The target is a bacterial DUF86 domain-containing protein: MGFVCGCASVCCGRLCVSSRDWIHWVRDILEAIGDIQEYTQGLDPDTFASNKRTLHAVVYCLIVIGEAERHIPEDVKARHPDAPWHSMRGMRNFLVHEYPWVSPSVIWETATKNLPPLVEPLQRMIEAEA

The starting binder is a nanobody, numbered sequentially like the target: QVQLVESGGGPVEAGGSLRLSCAASGRTSKNYDMAWFRQAPGKEREFLSVLFALLNTTSIADSVKGRFTMSRDPAKITVYLQMNGLKPEDTAVYYCAAIFASDDDDDTTAKSYDDWGQGTQVTVSS

Folding the sequences together gives this model.
Amino acid sequence: MGFVCGCASVCCGRLCVSSRDWIHWVRDILEAIGDIQEYTQGLDPDTFASNKRTLHAVVYCLIVIGEAERHIPEDVKARHPDAPWHSMRGMRNFLVHEYPWVSPSVIWETATKNLPPLVEPLQRMIEAEA
Amino acid sequence: QVQLVESGGGPVEAGGSLRLSCAASGRTSKNYDMAWFRQAPGKEREFLSVLFALLNTTSIADSVKGRFTMSRDPAKITVYLQMNGLKPEDTAVYYCAAIFASDDDDDTTAKSYDDWGQGTQVTVSS
């Protein structure tokens, strides 16, 4: 529950409007990363590549990350340069249009190497803005 | 914002090869997507390739597919453009560009990119 009580121009009967509606999109990114960690747990690159069901589930989560990023305001993203914002959207756009050309090893590296380091910065972002 | 420095340009004979480098600096440069553009005399800047930092893969323009390859060093601070089978029509100033956060979904448009290098000249002789 991270919102700032935003007041309209009238002090009495103040409207408490969350100025941080974007926070749930960051939580969606974190949830998708967590799901990917769960789906890849106990696998290696070879078993991942041969498990089509898991591969598709991970790809879906990667797309969710990019969709969530689109809803976060640019001024908010500018304050938090420790996350690769455009790259999240670029990832989704590439996968939607080019998925047949993306090798499972690229997906595996993204899922297991490139995404986990984003968890702590994104958690700190939520805490700093709460 | 990042600072970008291109190198590796110069004269080359038709059919030859050249490898361009772009060094990125700045405290968050690893979080930027990086691209190569070129500008031939009298023409607009032409998109060549983009490398997505997170997915660590590239998209490349049809006009140079099969001849040009973009890559990044493992430290994620330098990107390369390997150019093979060069032709006189590849003569241009080659630019490195970077994008951090943009509402524009079109990665092939120069206006989408926040930071640019000064360019390196490639001249392909017959």
């Amino acid at each position: 529950m991270g919102f700032v009580c935003g007041c309209a121009s009238v002090c009495c009967g103040r409207l408490c409007v969350s100025s941080r509606d974007w926070i749930h999109w960051v939580r969606d990114i974190l949830e998708a990363i967590g799901d990917i960690q769960e789906y890849t747990q106990g696998l290696d690159p070879d078993t991942f590549a041969s498990n089509k069901r898991t591969l598709h589930a991970v790809v879906y989560c990667l797309i969710v990350i990019g969709e969530a990023e689109r809803h976060i305001p640019e001024d908010v993203k500018a304050r938090h340069p420790d996350a690769p914002w455009h790259s999240m959207r670029g990832m989704r756009n590439f996968l939607v249009h080019e998925y047949p050309w993306v090798s499972p090893s690229v997906i595996w590296e993204t899922a297991t190497k490139n995404l986990p380091p984003l968890v702590e910065p994104l958690q700190r972002m939520i805490e700093a803005e709460a | 914002q990042v600072q970008l420095v291109e190198s590796g340009g110069g004269p080359v004979e038709a059919g030859g090869s050249l490898r361009l480098s772009c060094a990125a600096s700045g405290r968050t440069s690893k979080n930027y997507d990086m691209a190569w553009f070129r500008q031939a005399p009298g023409k607009e800047r032409e998109f060549l390739s983009v490398l997505f930092a997170l997915l660590n893969t590239t998209s490349i323009a049809d006009s140079v597919k099969g001849r040009f390859t973009m890559s990044r060093d493992p430290a994620k601070i330098t990107v390369y453009l390997q150019m093979n089978g060069l032709k006189p029509e590849d003569t241009a100033v080659y630019y490195c560009a970077a994008i951090f956060a943009s509402d524009d979904d079109d990665d092939t448009t120069a206006k989408s990119y926040d930071d640019w290098g000064q360019g390196t000249q490639v001249t392909v002789s017959s």

All structures and outcomes here are computed, not measured.

## Design 1: positions 28 and 102

What does Thr28→Asn/Ser102→Thr do to the starting nanobody? In CDR1, Thr28 rests on the target's Pro81. In CDR3, the backbone of Ser102 hydrogen-bonds to the target's Glu74 and Arg89.

Prediction: The design ranks better, and both replacements stay. Asn28 still meets Pro81, while Thr102 keeps only the Arg89 bond. The binder's Phe52 and Asp107 now pack against the target's His86, which may explain the gain.

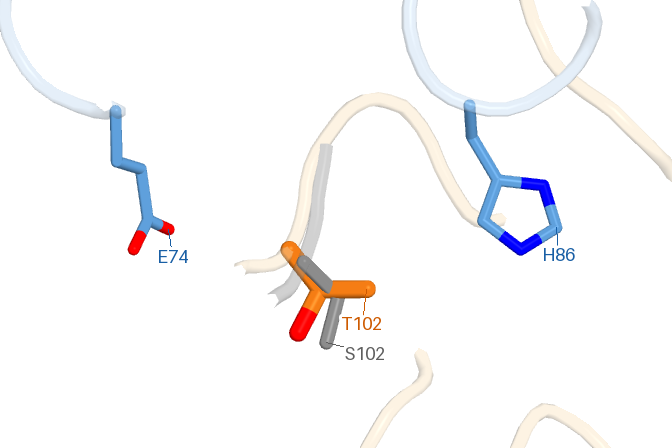
Ser102→Thr near the target's Glu74 and His86, with the old side chain gray, the new one orange and target residues blue. Here and below, any dashes link polar atoms that lie close in one sampled model; the discussion ignores those that don't recur across predictions.

## Design 2: positions 56 and 105

How does Asn56→Met/Asp105→Thr fare? Asn56, in CDR2, only grazes the target's Glu109, while Asp105 forms salt bridges with its Arg70 and Arg89.

Prediction: Far worse than the best design so far. Met56 remains peripheral, and Thr105 hardly reaches Arg89. Losing a negative charge beside these arginines is the likelier cause.

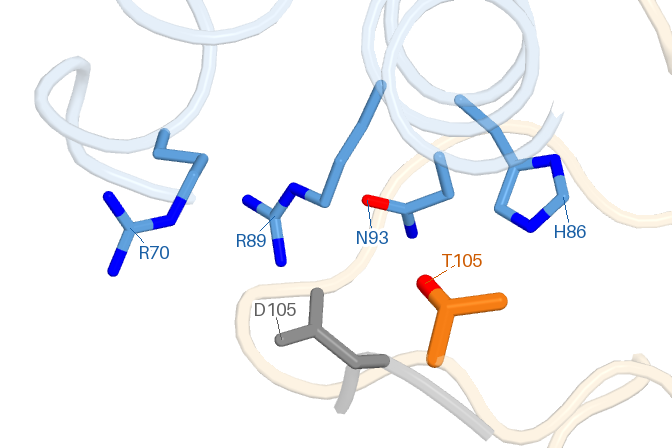
Asp105→Thr with the target's Arg70, Arg89 and Asn93.

## Design 3: positions 28, 52 and 99

What about Asn28→Gly/Phe52→Tyr/Ile99→Val? Asn28 touches the target's Pro81, Phe52 lies against its His86, Gly90 and Phe94, and Ile99 also meets His86.

Prediction: The modelled interaction gets weaker. Val99 keeps its contact, but Gly28 has no steady partner and Tyr52 loses His86. Thinner packing may be responsible, though no replacement can be singled out.

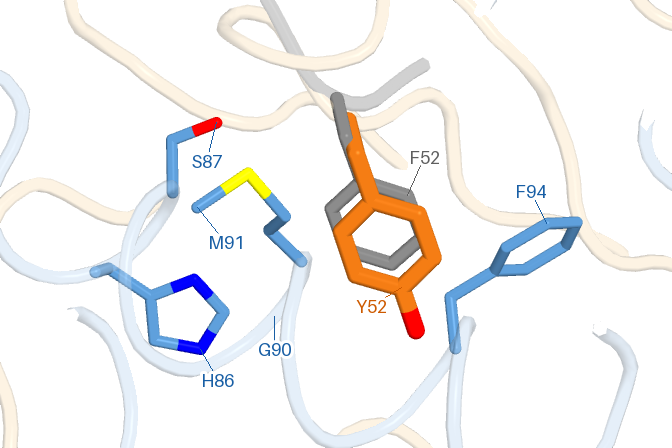
Phe52→Tyr with the target's His86, Gly90 and Phe94.

## Design 4: positions 52 and 57

Does Phe52→His/Thr57→Trp help or hurt? Both CDR2 residues touch the target's Phe94, and Thr57 also reaches its Val106.

Prediction: The pair is expected to hurt. Trp57 extends to the target's Trp101 and Val102, but the smaller, more polar His52 scarcely touches anything. The extra reach apparently cannot offset the lost phenyl packing.

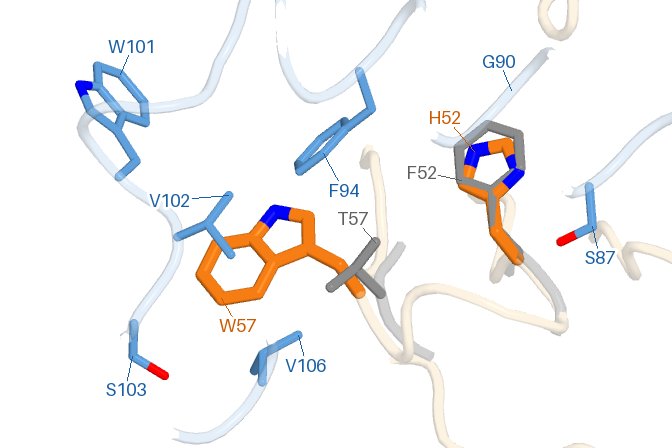
Phe52→His/Thr57→Trp with the target's Gly90, Phe94, Trp101 and Val106.

## Design 5: position 55

What happens with Leu55→Gly? This CDR2 leucine sits against the target's Met91, Phe94, Leu95, Val106 and Thr110.

Prediction: Predicted binding is greatly reduced. Glycine leaves this largely hydrophobic patch uncovered, and neighboring Leu54 loses backbone hydrogen bonds to the target's Thr110 and Asn114. The leucine seems to both fill the patch and steady the loop.

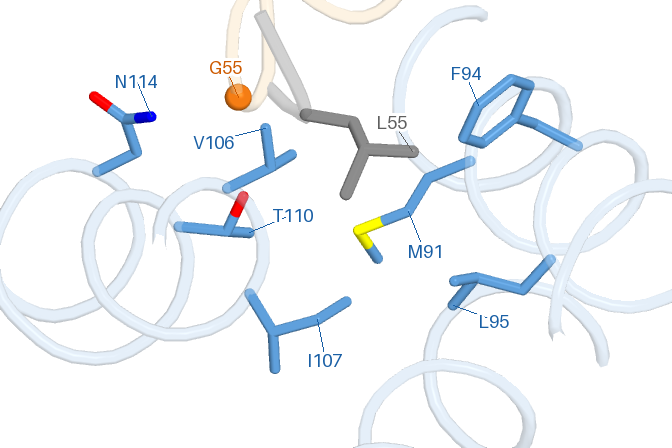
Leu55→Gly with the target's Met91, Phe94, Leu95 and Val106.

## Design 6: position 100

Where does Phe100→Leu lead? The CDR3 ring contacts the target's Lys77, Pro81 and Trp85, and its backbone hydrogen-bonds to that of the target's His86.

Prediction: Predicted binding is improved, so Leu100 is carried forward. It keeps these contacts except Lys77, and the binder's Asp103 gains hydrogen bonds to the target's Glu74. A smaller hydrophobic side chain may let the loop settle more comfortably.

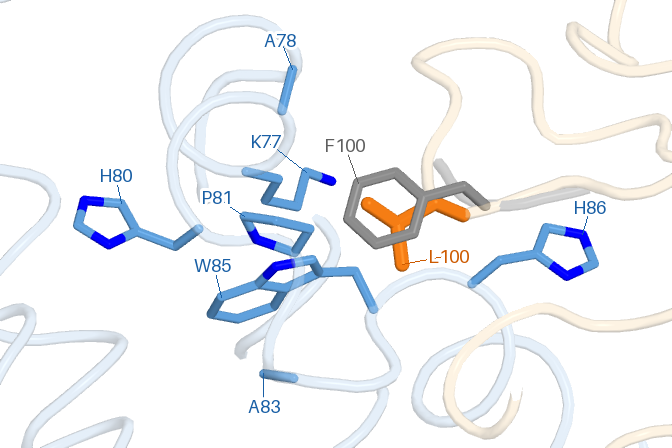
Phe100→Leu with the target's Lys77, Pro81, Trp85 and His86.

## Design 7: positions 31 and 54

What comes of Asn31→Lys/Leu54→Phe? Asn31 hydrogen-bonds to the backbone of the target's Pro81 and Asp82. Leu54 nestles among its Pro84, Ser87, Met88, Met91, Asn114 and Leu115.

Prediction: The design ranks far worse, with no reliable placement on the target. A rigid ring may not fit the leucine's enclosed site, but the lysine could also contribute.

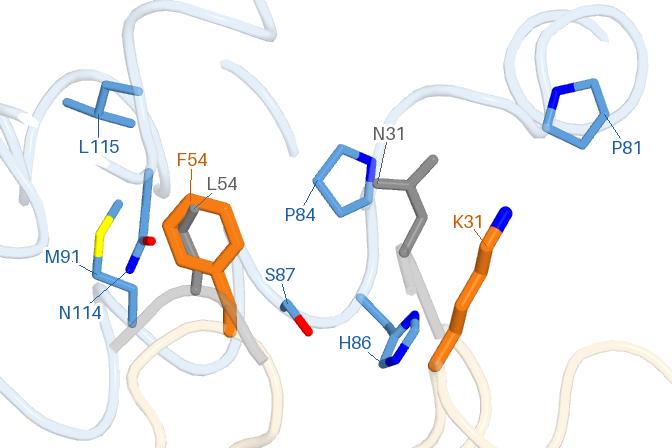
Asn31→Lys/Leu54→Phe with the target's Pro81, Pro84, Met91 and Leu115.

## Design 8: positions 31, 52 and 102

How about Asn31→Thr/Phe52→Trp/Thr102→Leu? Asn31 lies along the target's Pro81–Pro84 loop, Phe52 now touches its His86 and Gly90, and Thr102 bonds through its backbone to the target's Arg89.

Prediction: The modelled interaction gets much weaker. Trp52 keeps the same partners, but Thr31 loses the Asp82 bond and Leu102 trades Arg89 for His86. The binder's Asp103 also loses its bonds to the target's Glu74, suggesting a displaced CDR3.

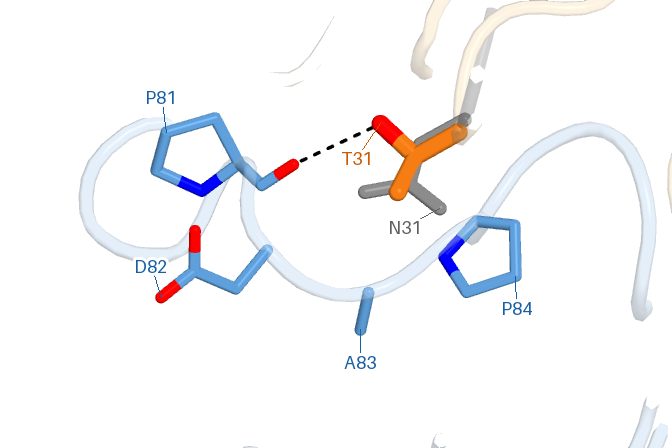
Asn31→Thr with the target's Pro81, Asp82, Ala83 and Pro84.

## Design 9: positions 53 and 100

What is the effect of Ala53→Phe/Leu100→Arg? Ala53's backbone bonds to the target's Ser87. Leu100 packs against its Pro81 and Trp85 and pairs backbones with its His86.

Prediction: This is expected to hurt badly. Phe53 adds contacts with the target's Pro84 and Asn114, but Arg100 retains only Pro81. A long, charged side chain probably suits this nonpolar spot poorly.

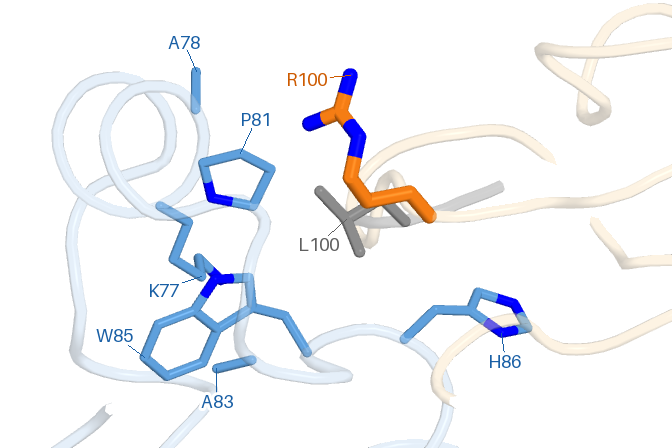
Leu100→Arg with the target's Pro81, Trp85 and His86.

## Design 10: position 100

And Leu100→Trp alone, at the same spot beside the target's Pro81 and Trp85?

Prediction: It ranks far worse. Trp100 keeps leucine's contacts and adds the target's Lys77, Ala78 and Ala83, while the binder's Asn28 and Asn31 stop packing on the target's Asp82. Contacts alone hardly explain the drop, but leucine outranks both phenylalanine and tryptophan, suggesting limited room.

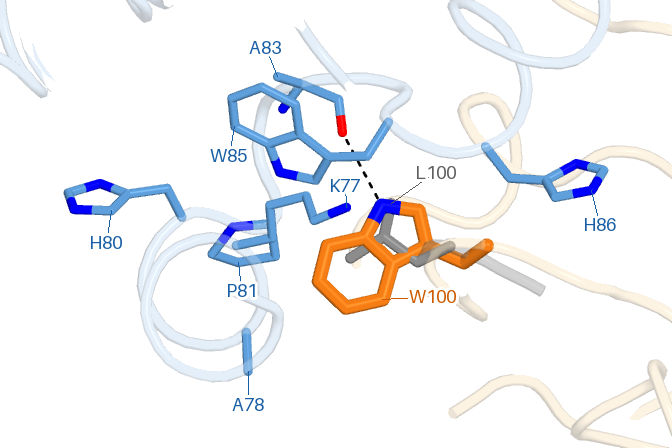
Leu100→Trp with the target's Lys77, Ala78, Ala83 and Trp85.

## Design 11: positions 33, 103 and 107

What follows from Asp33→Thr/Asp103→Arg/Asp107→Asn? Asp33 hydrogen-bonds to the target's His86 and Ser87, and Asp107 to His86. Asp103 bonds to the target's Glu74 despite their like charges.

Prediction: Predicted binding is sharply reduced. Arg103 forms a salt bridge with Glu74, but Thr33 loses Ser87 and Asn107 only brushes His86. The polar network around that histidine likely matters more than the new charge pair.

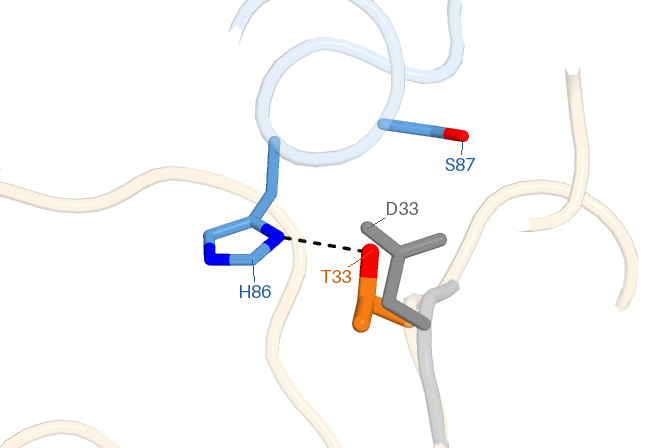
Asp33→Thr with the target's His86 and Ser87.

## Design 12: positions 53, 57 and 101

How does Ala53→Lys/Thr57→Val/Ala101→Phe compare? Ala53 bonds through its backbone to the target's Ser87, Thr57 touches its Phe94, and Ala101 meets only its Lys77.

Prediction: The modelled interaction gets stronger, making this the best design so far. Lys53 and Val57 preserve the old contacts, while Phe101 spreads over the target's Glu74, Lys77, Ala78 and Trp85. The ring plausibly fills unused space, though its effect is not isolated.

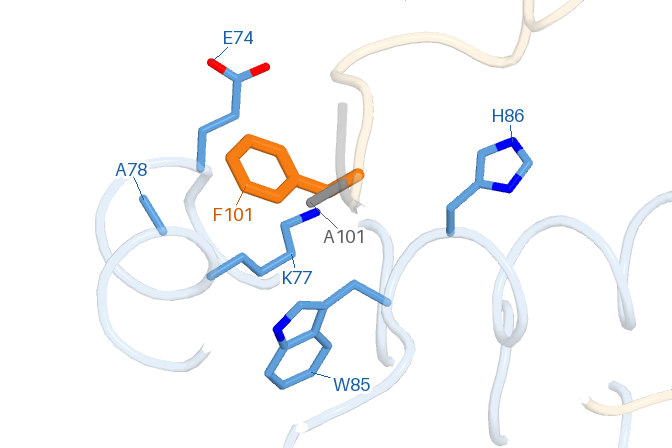
Ala101→Phe with the target's Glu74, Lys77, Ala78 and Trp85.

## Design 13: position 31

Does Asn31→Tyr make a difference? Asn31 packs along the target's Asp82, Ala83 and Pro84 and hydrogen-bonds to that loop's backbone.

Prediction: Predicted binding is essentially unchanged, and Asn31 stays. Tyrosine keeps the packing without the hydrogen bonds, so either they contribute little or the ring compensates.

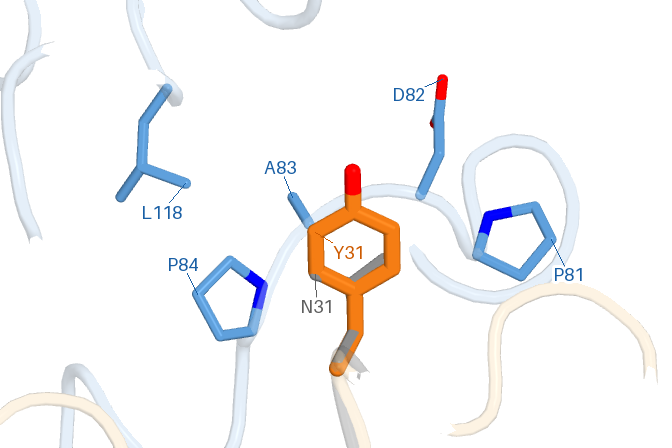
Asn31→Tyr with the target's Asp82, Ala83 and Pro84.

## Design 14: positions 28, 31 and 103

What does Asn28→Trp/Asn31→Trp/Asp103→His bring? Both asparagines lie on the target's Pro81–Pro84 loop, and Asp103 sits against its Glu74.

Prediction: It ranks about the same and is not kept. Both tryptophans pack on the loop, with Trp31 reaching the target's Leu118 but losing the backbone bonds. His103 hydrogen-bonds to Glu74 without the charge repulsion. These positions seem tolerant, although gains and losses could be cancelling.

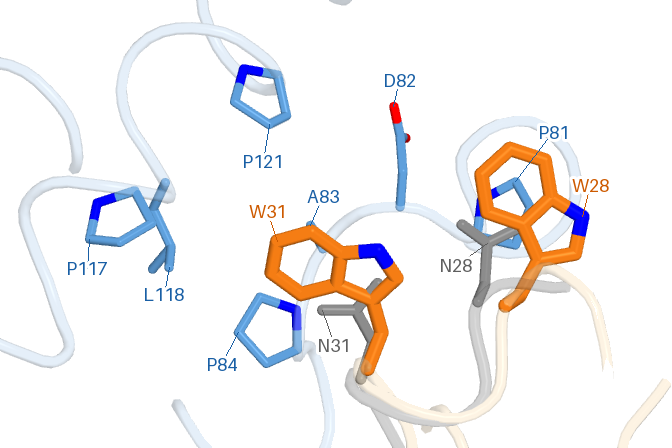
Asn28→Trp/Asn31→Trp with the target's Pro81, Asp82, Pro84 and Leu118.

## Design 15: position 55

What does Leu55→Arg do where leucine covers the target's Met91, Phe94, Leu95, Val106 and Thr110?

Prediction: The design ranks far worse, and its position on the target becomes uncertain. Burying a charge here would be costly. Together with the glycine result, this suggests a need for nonpolar bulk.

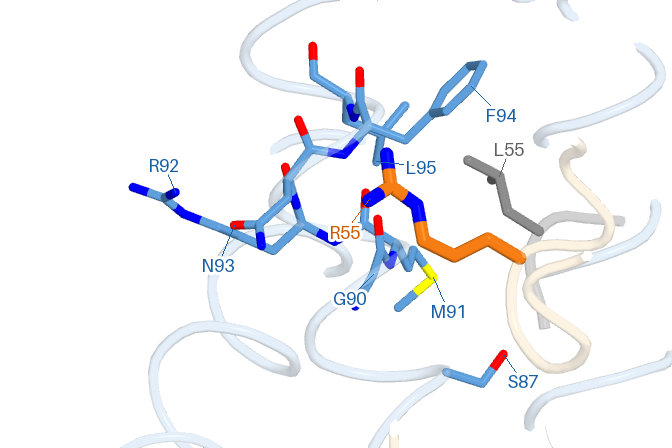
Leu55→Arg, laid onto the earlier design's pose, with the target's Met91, Phe94 and Leu95.

## What this target wants

Design 12 is the best overall and ranks far better than the start. It carries Thr28→Asn/Ala53→Lys/Thr57→Val/Phe100→Leu/Ala101→Phe/Ser102→Thr.

Its sequence is: QVQLVESGGGPVEAGGSLRLSCAASGRNSKNYDMAWFRQAPGKEREFLSVLFKLLNVTSIADSVKGRFTMSRDPAKITVYLQMNGLKPEDTAVYYCAAILFTDDDDDTTAKSYDDWGQGTQVTVSS

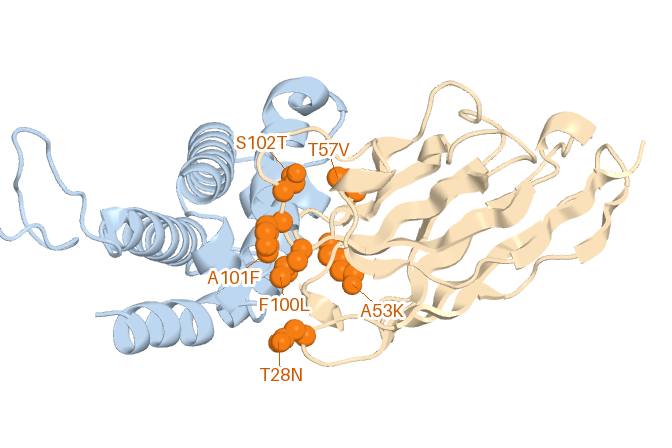
The final complex, with the target pale blue, the binder pale orange and side chains that differ from the start as orange spheres.

The predictions favor a hydrophobic CDR2, with Leu54 and Leu55 against the target's helical surface around Met91 and Phe52 beside its Phe94. In CDR3, they favor a modest Leu100 against the target's Pro81 and Trp85, with room for an aromatic ring next door at 101.

They also favor keeping the binder's Asp33 and Asp107 at the target's His86, and Asp105 at its Arg89. Binder position 31 is more forgiving, as 28 and 103 may be.

The clearest things to avoid are glycine or arginine at 55 and tryptophan at 100. Combined replacements also caution against arginine at 100, phenylalanine at 54 and changing Phe52. Extra contacts alone do not ensure better predicted binding.